# Reshaping a minibinder for a YlxR domain-containing protein

The starting design is a helical minibinder of 89 residues that rests mainly its third helix against a YlxR domain-containing protein from Clostridia. All structures and effects on binding described here are computed, not measured.

Target sequence: MSQKKSSDNFKKPMRRCIGCMESKPKDELVRIAYYEGDLTVDASGRAKGRGVYLCRNAECMELAQKKNALQRNFKTNFDKETINRIFEELRHVE

Starting design: SEVEELFKNLTPEEREAVIRVAKIVLEGLKKGKSEKEILGETWDNLEDVFQLVVARKEDPEKQLKEFEENDEVALEVLNVMIKIAKELQ

In silico complex, binder last:
Amino acid sequence: MSQKKSSDNFKKPMRRCIGCMESKPKDELVRIAYYEGDLTVDASGRAKGRGVYLCRNAECMELAQKKNALQRNFKTNFDKETINRIFEELRHVE
Amino acid sequence: SEVEELFKNLTPEEREAVIRVAKIVLEGLKKGKSEKEILGETWDNLEDVFQLVVARKEDPEKQLKEFEENDEVALEVLNVMIKIAKELQ
Repeated sequence: MSQKKSSDNFKKPMRRCIGCMESKPKDELVRIAYYEGDLTVDASGRAKGRGVYLCRNAECMELAQKKNALQRNFKTNFDKETINRIFEELRHVE
Repeated sequence: SEVEELFKNLTPEEREAVIRVAKIVLEGLKKGKSEKEILGETWDNLEDVFQLVVARKEDPEKQLKEFEENDEVALEVLNVMIKIAKELQ
């Protein structure tokens, strides 16, 4: 039985998964960063630029890919090879 | 001021997190990096700070979406970090 004792609820940093659109602790998600034309799967959290986040499961990855979530969130038309590379990398993070 | 208002509403733990980001920004400034370079390097840190600020608002997820959609919001947070960094000196 675990007890959390805190006078305030200091929340861990939260981000929204661009697949399922639910907010979760950032450390439960995978970050994809976009900086000066480069998309990066950001396992360390140190990649430069704007970031979006995904749950570490195949369902959210498939949903994000099908709805062009990366293109919509970064407002950029990435070529098909780039998108396929990113989602291939994401599958190996699991 | 914006800095004073921010600090008054934060818990000690939140203030420490903000100060850590301000120190990262200060290091970039000391190395001669431009604000745009620092913005790119610290985007995720600035989003963490913004989340702390908006946690007391009624719809913090909507506020975070505005940060993610507007470089102007992120730049405002960066400018606050610069002000804090200068006060730490």

Binder helix 3 presents acidic side chains to a basic surface: E41, D44, E47 and D48 form salt bridges among target R15, K26, R31 and K48. Binder G40 and W43 lie against target G49, and binder Q51 hydrogen-bonds to the backbone of target M14. On the flanks, helix 2 meets target F10, and helix 4 reaches target S23 and R50.

## 1. E47K/D48E/Q51E

The E47K/D48E/Q51E variant is predicted to lose much of its affinity. It cannot be placed reliably, so its contacts are unknown. Binder E47 originally pairs with target R15, which a lysine would plausibly repel, but the other replacements also alter contact residues.

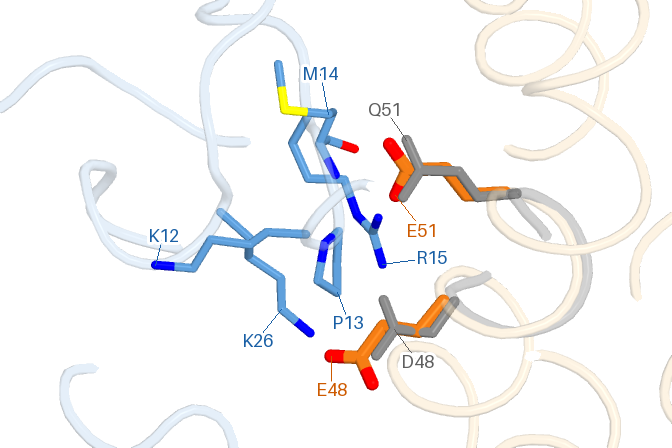
Binder Q51E and D48E, overlaid on the earlier pose near target P13, M14, R15 and K26, with old side chains gray, new ones orange and target residues blue. Each close-up shows one of several predicted models, with close polar atoms joined by dashes; a bond that most other predictions lack is treated as absent in the text.

## 2. E41Q/D44F/E61P

With E41Q/D44F/E61P, the binder is expected to bind far less tightly. No dependable pose emerges. The replacements remove the charges that pair with target K48, R15, K26 and R31, and proline may also distort helix 4.

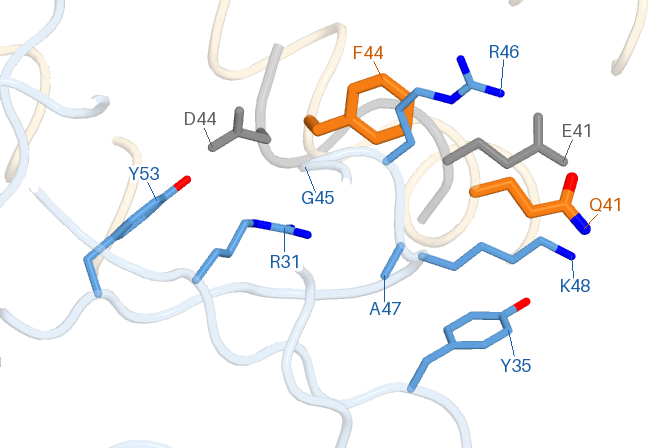
Binder D44F and E41Q near target R31, Y35, K48 and Y53.

## 3. D48I/L52W/L64K

Carrying D48I/L52W/L64K, the modelled complex appears much less stable than the starting one, and its arrangement is uncertain. Neither original leucine has much contact with the target, so a likely cost is the loss of binder D48's salt bridges to target R15 and K26.

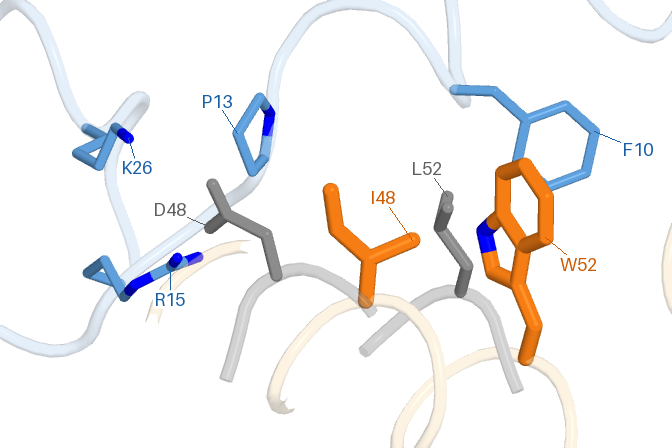
Binder D48I and L52W near target F10, P13, R15 and K26.

## 4. E14S/D48F

Predicted affinity falls sharply for E14S/D48F, again without a trustworthy pose. Serine shortens a side chain that rests on target F10, while phenylalanine puts an uncharged ring where an acid meets target R15 and K26.

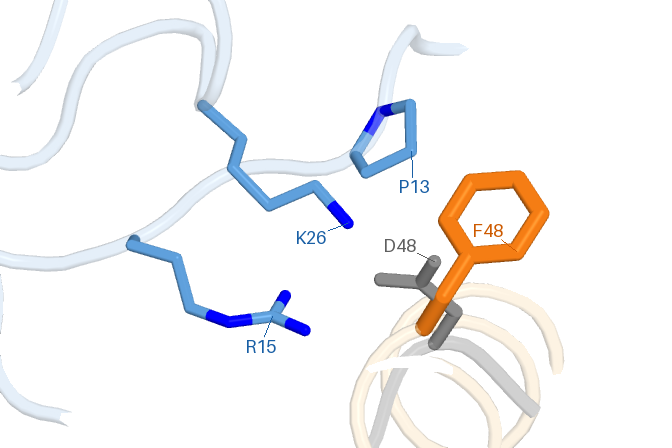
Binder D48F, overlaid on the earlier pose beside target P13, R15 and K26.

## 5. G40A/W43F/L52F

With G40A/W43F/L52F, the binder is expected to bind far more tightly. In a shifted pose, binder A40 keeps the backbone hydrogen bond to target G49 and adds packing against target Y35. Binder F43 covers target G49 and R50 as tryptophan did, and binder F52 reaches target F10, which binder E13 releases.

Added nonpolar contact plausibly explains the gain, though no single replacement can be credited. All are carried forward in the best design so far.

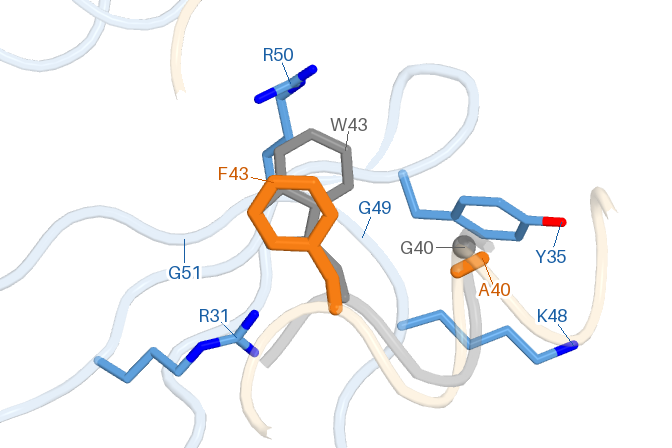
Binder W43F and G40A near target Y35, K48, G49 and R50.

## 6. A40G/F43V

Carrying A40G/F43V, the computed complex appears much less stable than the best design so far. Glycine only grazes target Y35 and G49, and valine retains target R50 but not G49. The pose moves and binder F52 leaves target F10, suggesting that this local packing helps seat the whole helix.

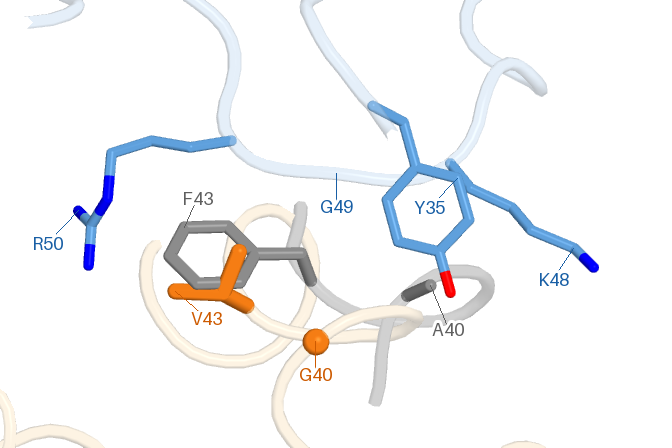
Binder A40G and F43V near target Y35, K48, G49 and R50.

## 7. N45W/D48T/E69D

The N45W/D48T/E69D variant is predicted to lose a great deal of affinity. Binder T48 offers a hydrogen bond to target R15 in place of salt bridges to R15 and K26, and the new tryptophan merely brushes the target. As the pose shifts, binder A40 loses its contacts and binder K33 approaches the like-charged target K48.

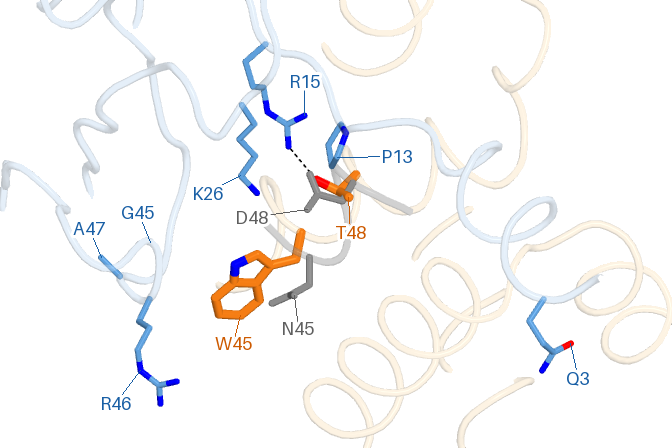
Binder D48T and N45W near target P13, R15, K26 and R46.

## 8. E41M/F43Y/D44L

With E41M/F43Y/D44L, binding is expected to be much weaker. Methionine still rests on target K48, and tyrosine adds a hydrogen bond to target R50. Leucine, however, cannot reproduce binder D44's polar links to target R15, K26, R31 and Y53, a loss that probably outweighs the new bond.

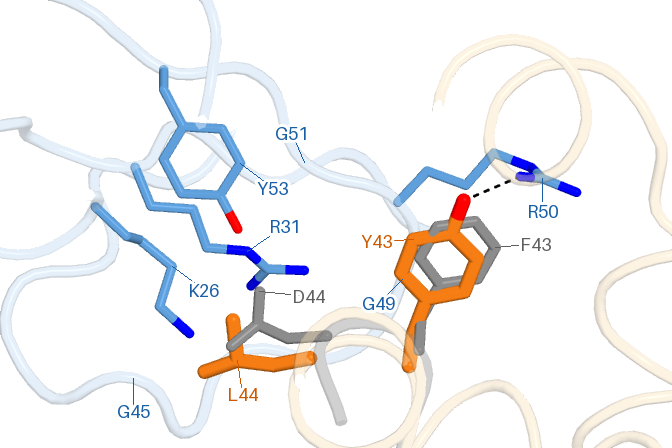
Binder D44L and F43Y near target K26, R31, R50 and Y53.

## 9. A40E/E47S/Q51S

The modelled complex appears far less stable with A40E/E47S/Q51S. Binder E40 gains a salt bridge to target R50 but gives up target Y35 and G49, and both serines lose their predecessors' bonds to target R15. A new ion pair need not repay the contacts lost alongside it.

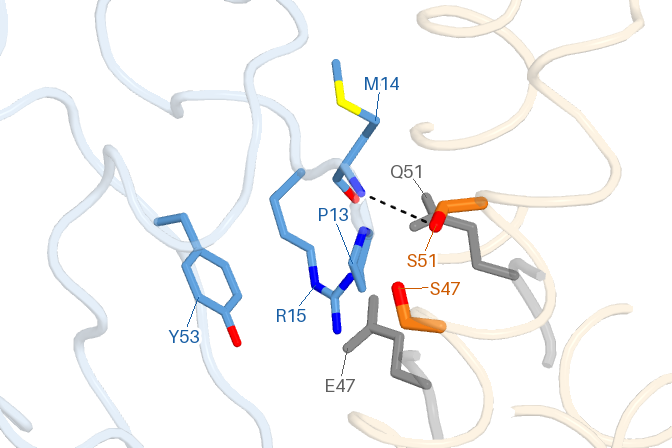
Binder Q51S and E47S near target P13, M14, R15 and Y53.

## 10. I24V/A40I/N45H

The I24V/A40I/N45H variant suffers a large predicted loss of affinity. Binder I40 still touches target Y35, but its backbone bond to target G49 disappears as the pose shifts. The branched side chain may fit poorly, although the other replacements, which make no lasting target contact, could affect the binder's own structure.

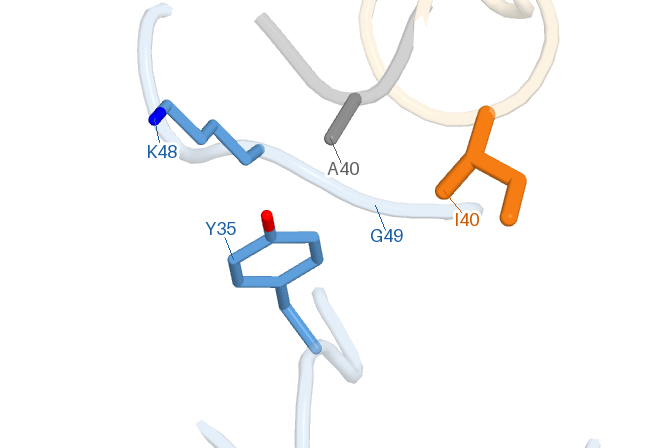
Binder A40I near target Y35, K48 and G49.

## 11. T42N/E68F/E87K

With T42N/E68F/E87K, the binder is expected to bind more tightly. Binder F68 keeps its backbone hydrogen bond to target R50 and lays its ring against target R50, V52 and F74. Next to it, binder E69 gains a salt bridge to target K75.

Covering this largely nonpolar patch is the likeliest benefit, since binder N42 and K87 make no consistent target contact, but the ring is not tested alone. This variant becomes the best design so far.

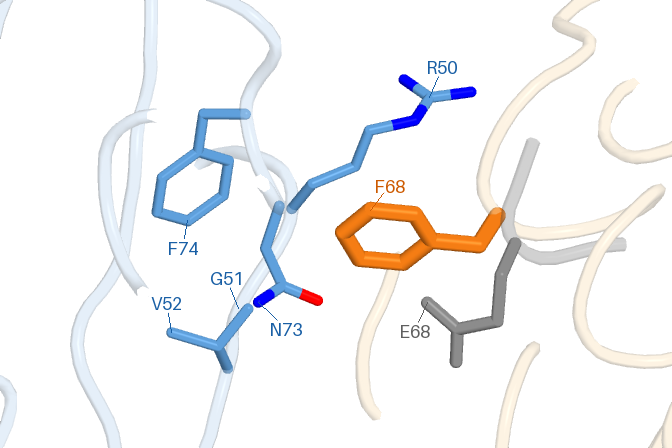
Binder E68F near target R50, V52 and F74.

## 12. F43E/Q51V

Carrying F43E/Q51V, the complex is predicted to be far less stable than the best design so far, and no convincing pose is found. Glutamate removes the ring over target G49 and R50, while valine's side chain cannot hydrogen-bond to the backbone of target M14. Either could contribute.

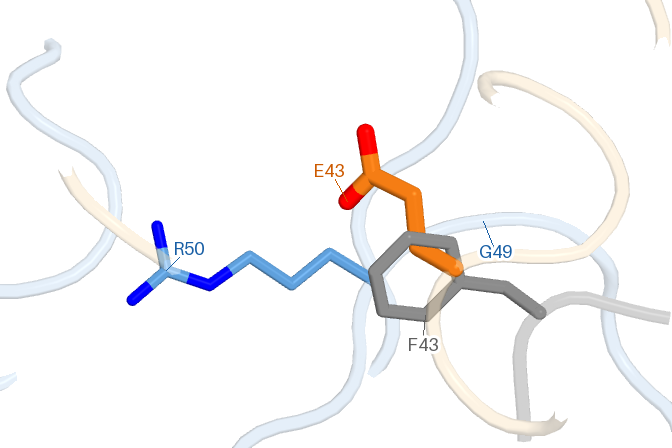
Binder F43E beside target G49 and R50.

## 13. F68L/E69K/D71E

Computed affinity drops steeply for F68L/E69K/D71E. Leucine hardly reaches target R50 and leaves target V52 and F74, suggesting that hydrophobicity alone is insufficient here. Binder positions 69 and 71 also lose their salt bridges to target K75 and R50, even though D71E preserves the charge.

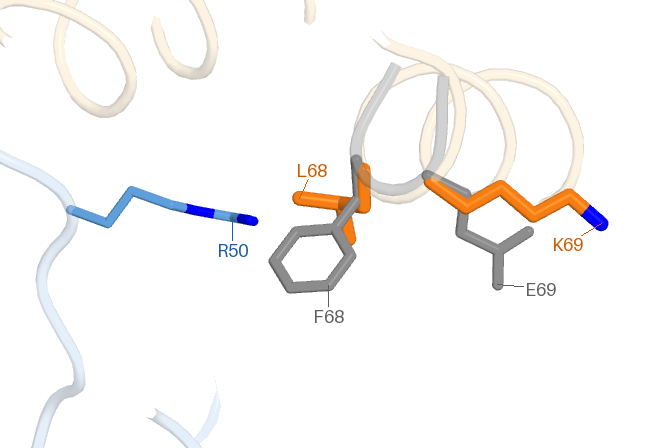
Binder F68L and E69K near target R50, with the old binder overlaid on the new pose.

## 14. T11M/F43E/D48E

With T11M/F43E/D48E, the binder is expected to bind much less tightly, and its placement is unresolved. Binder T11 only skims target F10, so suspicion falls on losing the ring at binder position 43 or lengthening the acid at 48.

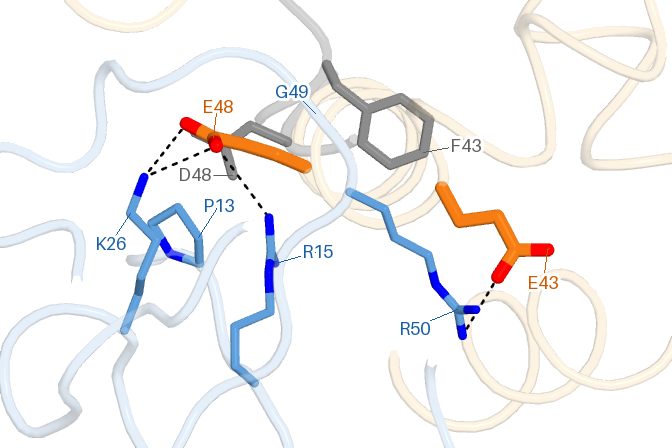
Binder D48E and F43E near target R15, K26, G49 and R50.

## 15. E13Q/F43M/E69S

Carrying E13Q/F43M/E69S, the modelled complex appears much less stable. Methionine maintains contact with target G49 and R50, but glutamine loosens the packing on target F10 and serine forfeits the salt bridge to target K75. Those losses may be responsible, or a flexible chain may substitute poorly for a flat ring.

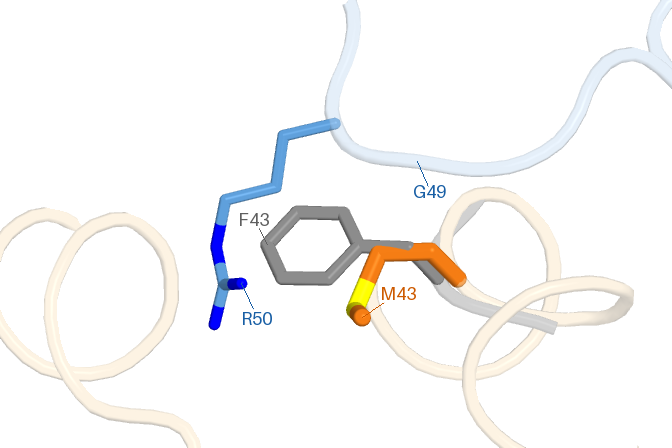
Binder F43M beside target G49 and R50.

## 16. E13D/E69M

The E13D/E69M variant is predicted to have far lower affinity. Binder D13 meets target N9 instead of F10, which binder A17 now touches. Methionine loses the salt bridge to target K75. That loss recurs across several variants, hinting that binder E69 matters, though it never changes alone.

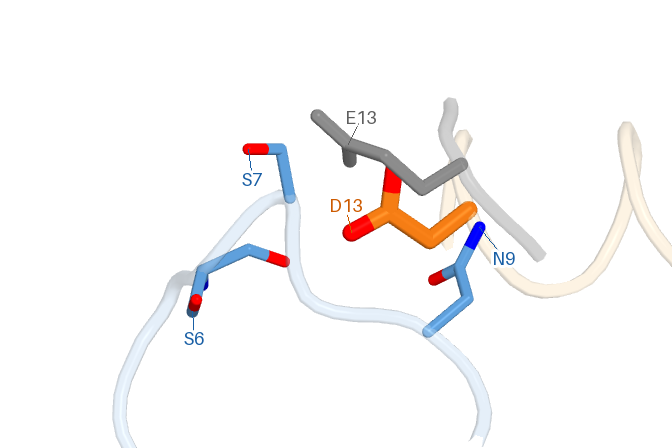
Binder E13D near target S6, S7 and N9, with the old binder overlaid on the new pose.

## 17. A40I/D44E

With A40I/D44E, the binder is expected to bind less tightly. This time isoleucine keeps the backbone bond to target G49 and touches target Y35 and K48. Binder E44 still pairs with target K26 but loses target R15 and Y53, suggesting that the acid's length matters as well as its charge.

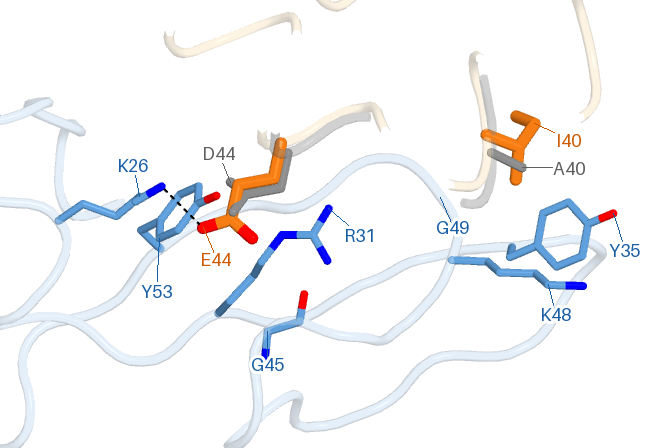
Binder D44E and A40I near target K26, R31, Y35, K48 and Y53.

## 18. E41Q/D44F/F68W

The computed complex appears far less stable with E41Q/D44F/F68W. Tryptophan trades packing on target V52 for a hydrogen bond to the backbone of target G51. Probably more costly, binder F44 abandons aspartate's polar network to lean on target R46, and binder E47, D48 and Q51 lose contacts in the shifted pose.

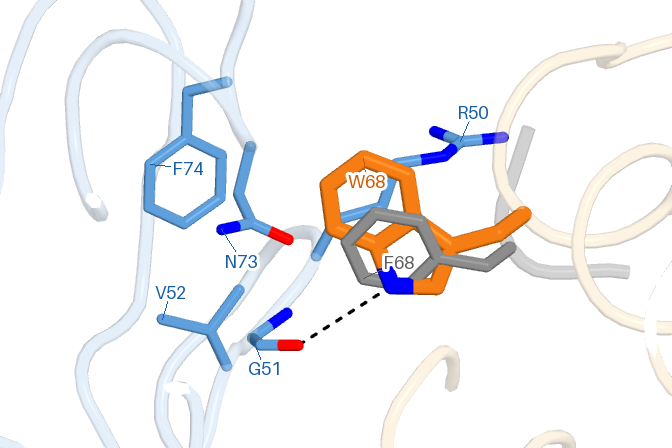
Binder F68W near target R50, G51, V52 and F74.

## 19. R20K/E41D

The R20K/E41D variant is predicted to gain affinity. Binder D41 forms a salt bridge with target K48, where glutamate only packs in the best design so far, so the shorter acid may position its charge better. Binder K20 has no regular target contact, though an indirect effect is possible. Elsewhere, binder A17 takes over from E13 against target F10, and binder F52 adds target N9. Both replacements are kept.

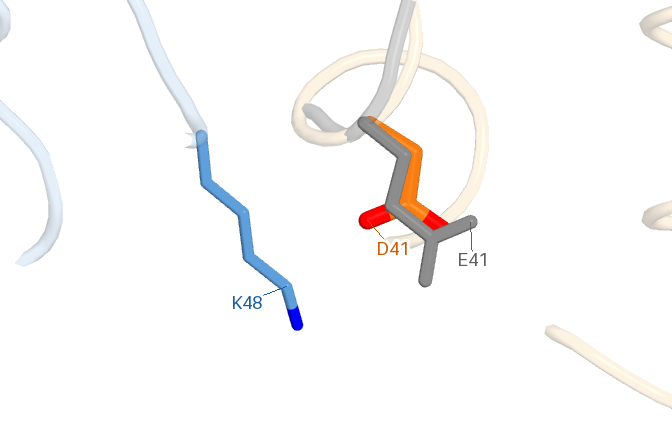
Binder E41D beside target K48.

## What the target wants from a binder

The best design overall is variant 19, which carries R20K/G40A/E41D/T42N/W43F/L52F/E68F/E87K. Its interface is modelled with confidence, and it is predicted to bind far more tightly than the start.

Final design: SEVEELFKNLTPEEREAVIKVAKIVLEGLKKGKSEKEILADNFDNLEDVFQFVVARKEDPEKQLKEFFENDEVALEVLNVMIKIAKKLQ

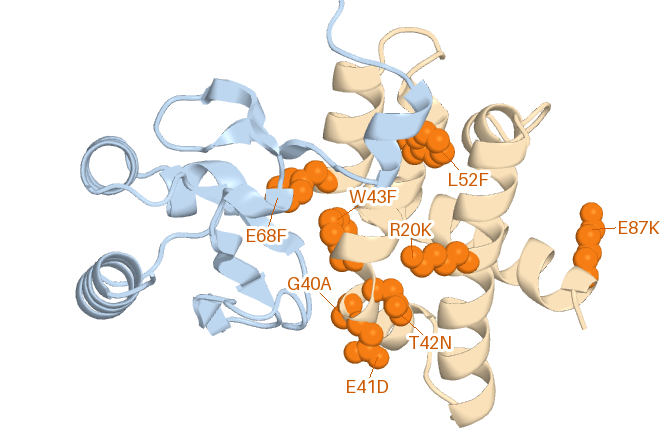
The final complex, with the target pale blue, the binder pale orange and side chains that differ from the start as orange spheres.

The predictions favor an acidic face on binder helix 3: aspartates at 44 and 48 for target R15 and K26, glutamate at 47 for target R15, and aspartate at 41 for target K48. Binder Q51 adds a hydrogen bond to the target backbone, while binder E69 and D71 pair with target K75 and R50.

Around these charges, they favor alanine at binder position 40 against target Y35, and phenylalanines at binder positions 43, 52 and 68. These rings cover, respectively, target G49 and R50, target N9 and F10, and target R50, V52 and F74.

The predictions argue against neutralizing or reversing the central acids, lengthening binder D44 or D48, enlarging binder A40, replacing binder F43 or F68, and giving up binder E69. Because every variant combines replacements, each preference is an inference, best supported where different variants point the same way.